Designing a minibinder against Pmp20

A lysine projects from a strand of the target, peroxisomal membrane associated protein 20 (Pmp20) of Schizosaccharomyces pombe, and meets a cluster of acidic side chains on the starting minibinder. Beside it, the 114-residue binder pairs its second strand with that target strand.

Target sequence: MVAVGSTLPKVTLWENKPEEVVEFPSQGKFIIVGVPGAFTPPCSSQVPGYIANEKQFAAKGISGIYVVAVNDVFVTKAWKKSFDGGEQSGVHFVADWNGEFTKAFDAGFDASGLLGPLRSKRYAAVVENGKVVKVFIENEVTDVDISSADKVLSSL

Starting binder: MRILIEVEITDPKDGEVLEYNLLVESPERLEEFLKRLMQRIKKHGVDKITVIVRADDPEKARELAELIVRIFKELGFTNIRVEIRGNEIVVLAELGSDPEELIRKAEELVRKAE

Predicted complex (target, then binder):
Amino acid sequence: MVAVGSTLPKVTLWENKPEEVVEFPSQGKFIIVGVPGAFTPPCSSQVPGYIANEKQFAAKGISGIYVVAVNDVFVTKAWKKSFDGGEQSGVHFVADWNGEFTKAFDAGFDASGLLGPLRSKRYAAVVENGKVVKVFIENEVTDVDISSADKVLSSL
Amino acid sequence: MRILIEVEITDPKDGEVLEYNLLVESPERLEEFLKRLMQRIKKHGVDKITVIVRADDPEKARELAELIVRIFKELGFTNIRVEIRGNEIVVLAELGSDPEELIRKAEELVRKAE
């Protein structure tokens, strides 16, 4: 279970192309959205809210939104482009291709029956100055409720 | 059944309020979460916790309040205060006479008396 008060794992993540590394800000406030898999219906129903509310999140002091999936960067890039307005969005679609960030963040589950051996549970985490200060954890990986953009935004 | 839970704890290192938000489908899942959380809290010296629960209706809220109080007592929390506002429950608790902490304090006092 993702723990409030913890710092982020020092694990490499990618976006856009295989050699492009993601660096989380060390200062300020941003959101990590963990999802079980790109292109799956629940994950694809969740993400448009974060894209549509970028300005509202920014007004609350959120400097970035990072959607993290245990997929490779070619998948996450294609997924971003599949959304209306996705390519122009400042939302980061982040690849945790080997699952090491998800494992170290204590957010993994065994999805062998459907998606693969390790996938991310569905969560949202607000990170402030390198520390996790808020966490939203769904009851089931298929649920999109308290980790939705509207619910996270209203908590800020 | 939908149980919305907000747990607020104060980080002892800097006084910052840290927050868990959960949606669980059963009192058993709530109990499981709280027991795991409390073990983590005790290891890190946190001794004050606020649990806010929103249930589907006031009768379910009362049942959950009784469960939360029982869990906190079993885990050694004292000074438990409960406020029920319709379907919303606020439980405030402080870690009281923790046997492990009492033992540590007693050992320190003996050491100082040498």

All structures and binding effects here come from a computer model, not from measurement. Each trial makes substitutions in the incumbent, the best binder so far, and is compared with it.

Trial 1. What do Leu18Ile, Glu19Asp and Phe33Gln do together? On the binder's second strand, Leu18 rests against target Val4 and Val133, while Glu19 pairs its backbone with target Val133 and Val135. Phe33, on the first helix, touches target Met1.

Prediction: The variant is a far poorer predicted binder, with no reliable placement on the target. Aspartate suits strands poorly and glutamine gives up a nonpolar surface, but the three effects cannot be separated.

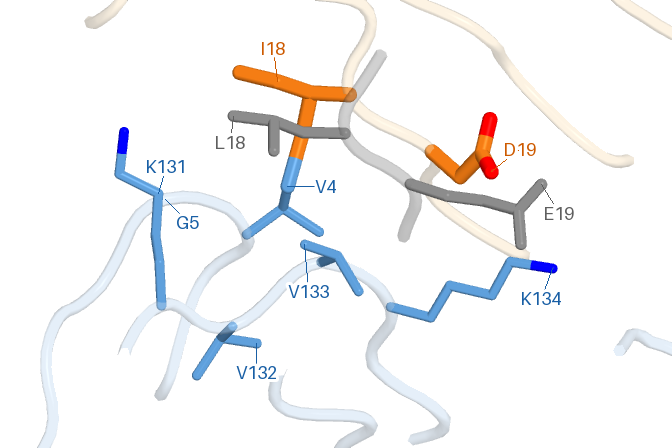
Glu19Asp and Leu18Ile near target Val4, Val133 and Lys134, with old side chains gray, new ones orange and target residues blue. In every panel, a dashed line is a polar contact in that particular model; the text goes by what most predictions agree on, which may be fewer bonds.

Trial 2. How does the binder respond to Arg2Gln, Leu18Met and Leu22Phe? Its Arg2, in a loop, forms a salt bridge with target Asp145. On its second strand, Leu18 meets the two target valines and Leu22 lies against target Ile137.

Prediction: Binding is expected to be much weaker. The model settles on no clear arrangement, so contacts cannot explain the result.

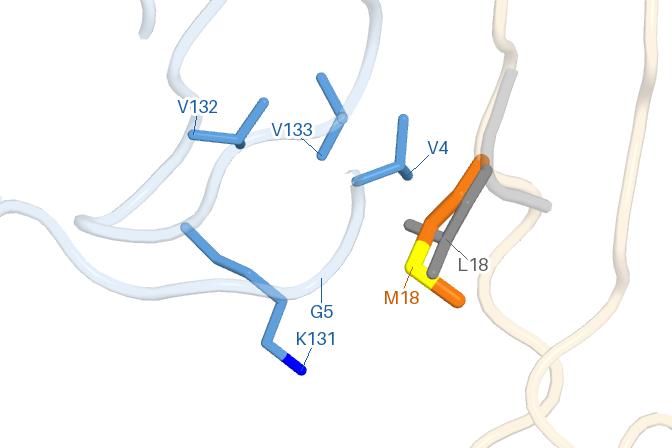
Leu18Met beside target Val4, Gly5 and Val133.

Trial 3. What if Arg2Gln and Leu18Met come with Leu22Met, replacing the leucine at target Ile137 with a flexible side chain?

Prediction: This design is also far less likely to bind, by the model, and its position is uncertain. The shared substitutions may be responsible, or both replacements for binder Leu22 may fit badly.

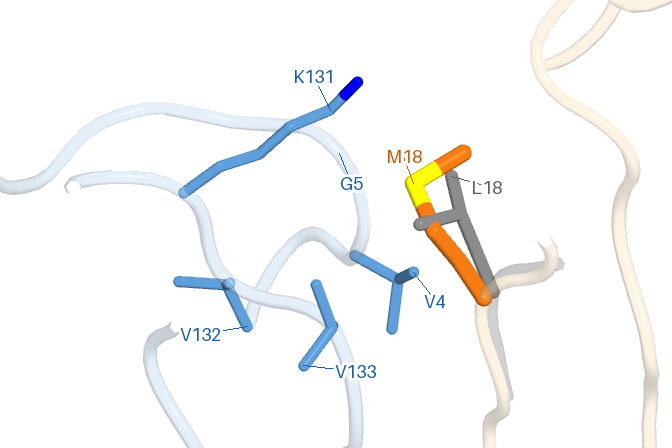
Leu18Met with target Val4 and Lys131 to Val133.

Trial 4. What follows from Ile9Trp, Leu18Ile and Tyr20Phe? Binder Ile9, on the first strand, only grazes target Val4, which Leu18 also contacts. Binder Tyr20, on the second, covers target Met1, Ala3 and Val4 and hydrogen bonds to that valine's backbone.

Prediction: The set is expected to hurt greatly, and no dependable complex emerges. Tryptophan may crowd the site, and phenylalanine lacks tyrosine's hydrogen-bonding hydroxyl, but neither is tested alone.

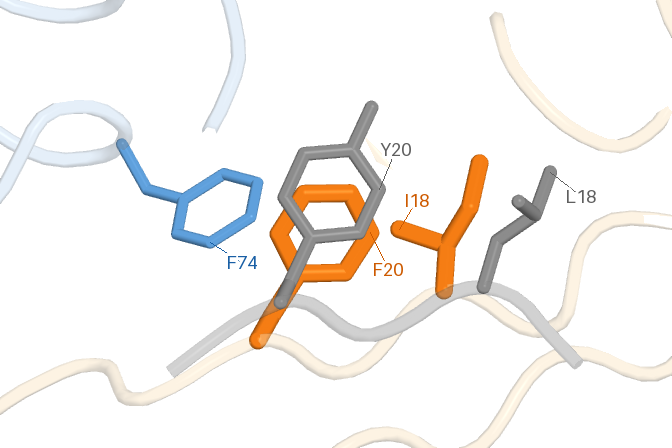
Tyr20Phe and Leu18Ile with target Phe74, the old binder overlaid on the new pose.

Trial 5. How do Arg2Gln, Leu18Met and Tyr20Phe fare? The original side chains reach target Asp145, the valine pair and the target's N-terminus, respectively.

Prediction: The variant is predicted to bind far more weakly, so the starting design remains the incumbent. No trustworthy pose is available, though losing a salt bridge and a hydroxyl could contribute.

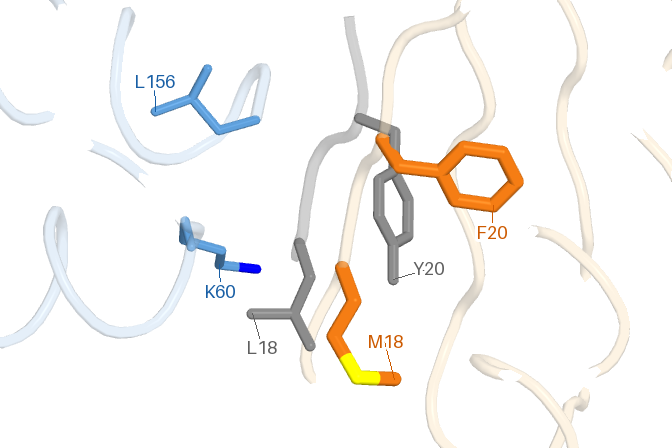
Tyr20Phe and Leu18Met with target Lys60 and Leu156, the old binder overlaid on the new pose.

Trial 6. What happens with Glu19Val, Phe33Leu and Arg36Gln? Binder Glu19 lies against target Lys134 within the strand pairing. On the binder's first helix, Phe33 touches target Met1, and Arg36 has no lasting partner on the target.

Prediction: This is a far better predicted binder, and all three substitutions enter the incumbent. Val19 keeps the backbone pairing and the contact with target Lys134, Leu33 still meets target Met1, and Gln36 just brushes it. Binder Arg40 gains a salt bridge with target Asp106. Valine's preference for strands may steady the paired edge, although the helix substitutions could matter as much.

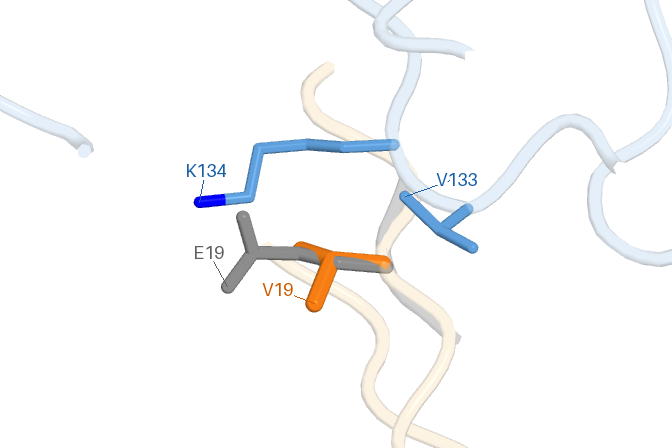
Glu19Val opposite target Val133 and Lys134.

Trial 7. What is the effect of Leu4Tyr with Glu25Asp? Binder Leu4, on the first strand, scarcely reaches target Ile146. Glu25, in a binder loop, touches target Asn139 and sits near the like-charged target Asp143.

Prediction: The pair is expected to help slightly and is carried forward. Tyr4 lies against target Asp145 and Ile146 and hydrogen bonds to the aspartate. Asp25 hydrogen bonds to target Asn139, though it is close to the negative target Glu140, and binder Arg2 adds a salt bridge with target Asp143. Either substitution could account for the gain by fitting this polar loop more closely.

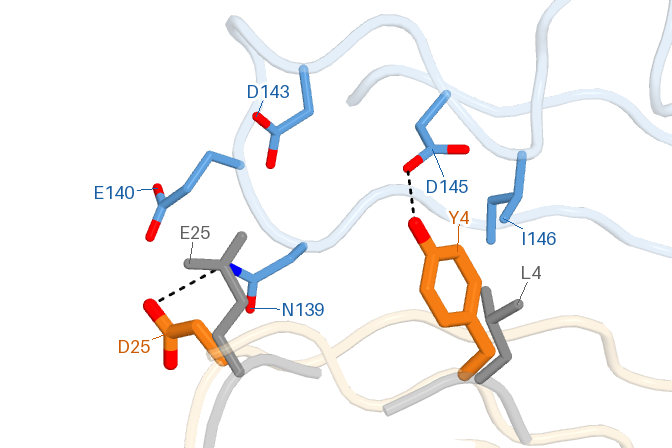
Glu25Asp and Leu4Tyr along target Asn139, Glu140, Asp143, Asp145 and Ile146.

Trial 8. What does Arg29Gln do? From the binder's first helix, Arg29 makes a hydrogen bond to target Asn139 and a salt bridge with target Glu140.

Prediction: Modelled binding is about the same, and the incumbent keeps arginine. Gln29 retains the hydrogen bond without the salt bridge, suggesting that this charge pair adds little.

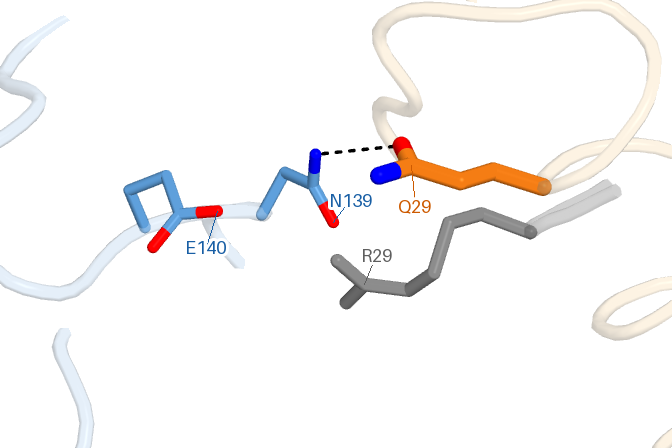
Arg29Gln next to target Asn139 and Glu140.

Trial 9. What about Tyr4Lys, which puts a positive charge where the tyrosine meets target Asp145 and Ile146?

Prediction: By the model, binding becomes far less likely, and no convincing pose is found. A flexible lysine probably cannot replace the ring's packing, at the interface or within the binder, even with acidic partners nearby.

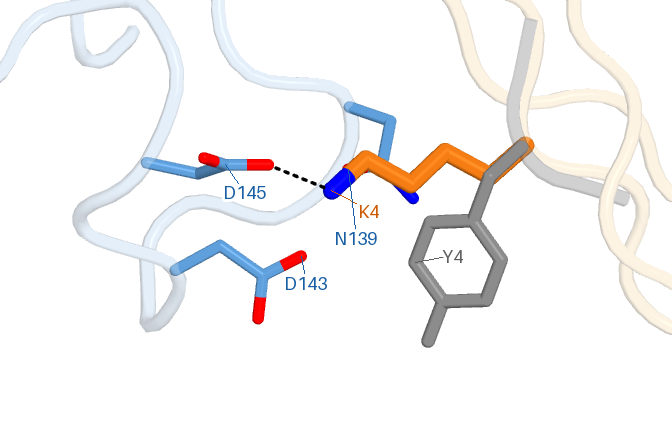
Tyr4Lys with target Asn139, Asp143 and Asp145, the old binder overlaid on the new pose.

Trial 10. How does Leu18Ile behave alone? The leucine sits against target Val4 and Val133.

Prediction: It is expected to hurt badly. Ile18 touches target Val4 and Gly5 but leaves Val133, and binder Asp11 and Asp14 lose their salt bridges with target Lys131. Branching closer to the backbone appears to suit this patch poorly, which may also contribute to trials 1 and 4.

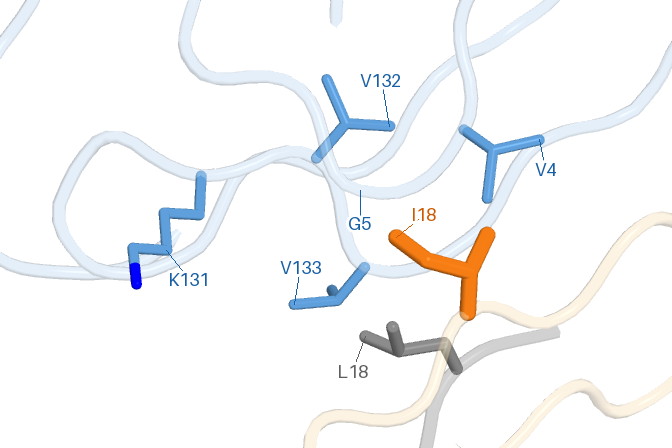
Leu18Ile among target Val4, Gly5, Lys131 and Val133.

Trial 11. What comes of Leu23Tyr? On the binder's second strand, Leu23 pairs its backbone with target Ile137 and Asn139 and contacts target Asn139, Asp145 and Ile146.

Prediction: Computed binding hardly changes, so the incumbent stands. Tyr23 hydrogen bonds to target Glu138, Asp143 and the backbone of Asn139, but the backbone pairing here disappears and binder Asp25 lets go of target Asn139. Gains and losses plausibly cancel.

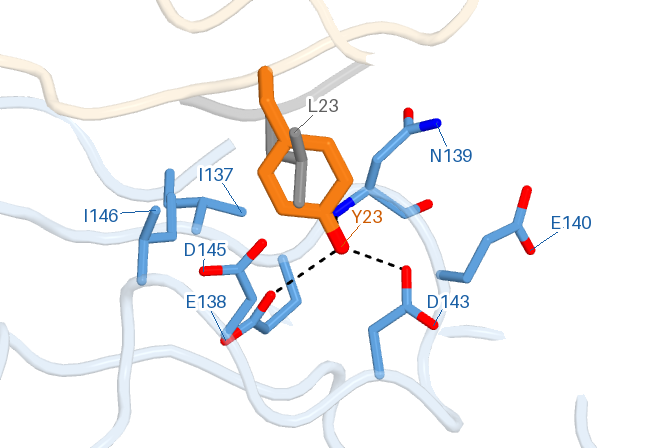
Leu23Tyr facing target Glu138, Asn139 and Asp143.

Trial 12. And if Leu23Gln replaces that same leucine beside the target loop?

Prediction: The design is about as likely to bind, by the model, and is not kept. Gln23 touches only target Asn139, so the leucine's contacts seem dispensable, or are offset by new packing on target Met1 and Gly5 elsewhere.

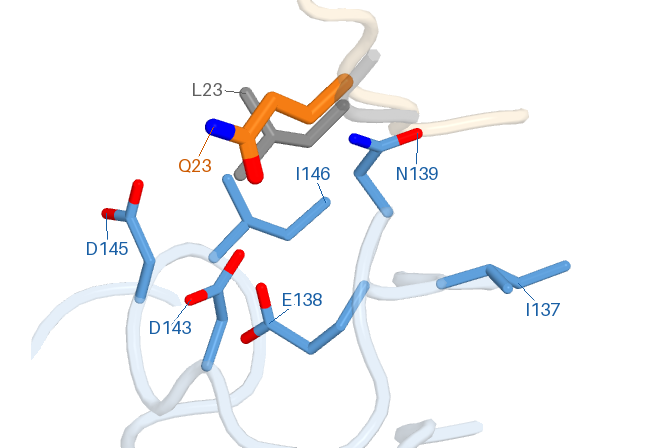
Leu23Gln near target Ile137, Asn139 and Ile146.

Trial 13. How does Leu23His compare, placing a small polar ring where leucine meets target Asn139, Asp145 and Ile146?

Prediction: It is predicted to bind slightly more tightly and becomes the incumbent. His23 hydrogen bonds to target Glu138 and nestles against it and target Asn139, Asp143 and Ile146, while binder Asp25 again releases target Asn139. The compact ring may suit this acidic loop, but tyrosine makes similar contacts without a gain, so the small difference is not fully explained.

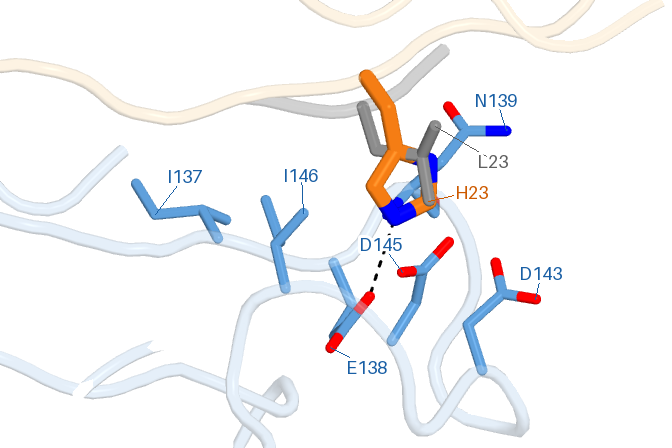
Leu23His with target Glu138, Asn139, Asp143 and Ile146.

Trial 14. What results from Val19Trp with His23Gln? Binder Val19 pairs with the target strand beside Lys134, and His23 hydrogen bonds to target Glu138.

Prediction: The variant is a poorer predicted binder and is set aside. Trp19 preserves valine's contacts, Gln23 touches only target Ile146, and binder Arg2 loses its salt bridge with target Asp145. Glutamine's neutral showing in trial 12 hints that the bulky tryptophan contributes, though it is never isolated.

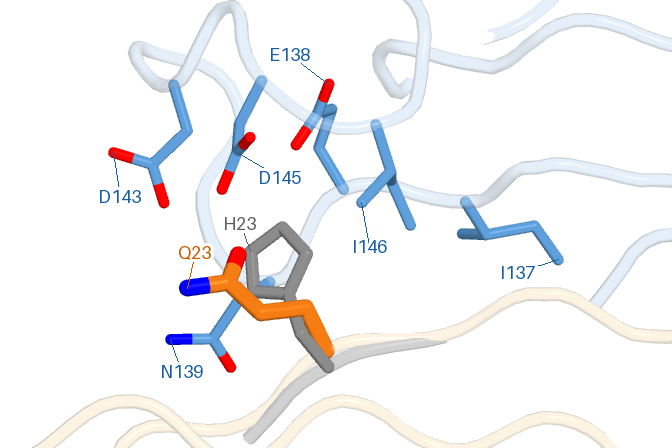
His23Gln beside target Glu138, Asp145 and Ile146.

The best design overall comes from trial 13 and carries Leu4Tyr, Glu19Val, Leu23His, Glu25Asp, Phe33Leu and Arg36Gln. It is a far better predicted binder than the start, with a confidently modelled interface.

Final binder: MRIYIEVEITDPKDGEVLVYNLHVDSPERLEELLKQLMQRIKKHGVDKITVIVRADDPEKARELAELIVRIFKELGFTNIRVEIRGNEIVVLAELGSDPEELIRKAEELVRKAE

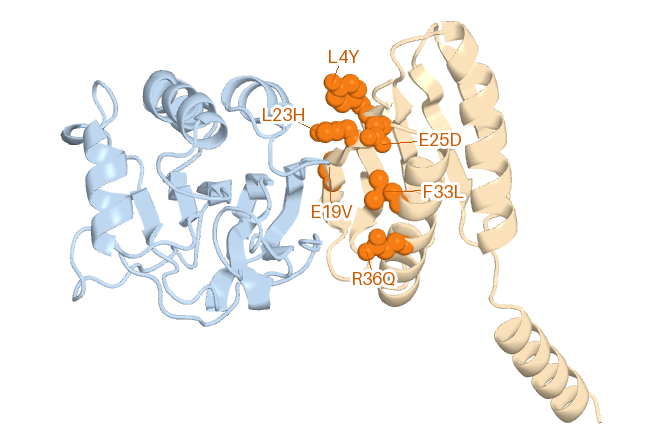
The final complex, with the target pale blue, the binder pale orange and side chains that differ from the start as orange spheres.

The predictions favor a binder strand whose positions 19 and 21 pair with the backbone of target Val133, Val135 and Ile137. Around it, they favor leucine at 18 against target Val4 and Val133, tyrosine at 4 against target Asp145 and Ile146, and binder Val19, Leu33 and Gln36 as a group. Binder position 23 is tolerant, with a slight preference for histidine.

The best design also keeps Tyr20 on the target's N-terminus, Leu22 on target Ile137, Arg2 at the acidic loop and acidic side chains around target Lys131, though none is tested alone. The predictions argue against isoleucine at binder position 18 and lysine at 4, and less certainly against tryptophan at 19. Here, side-chain shape appears to count for more than similar hydrophobicity or an extra opposite charge.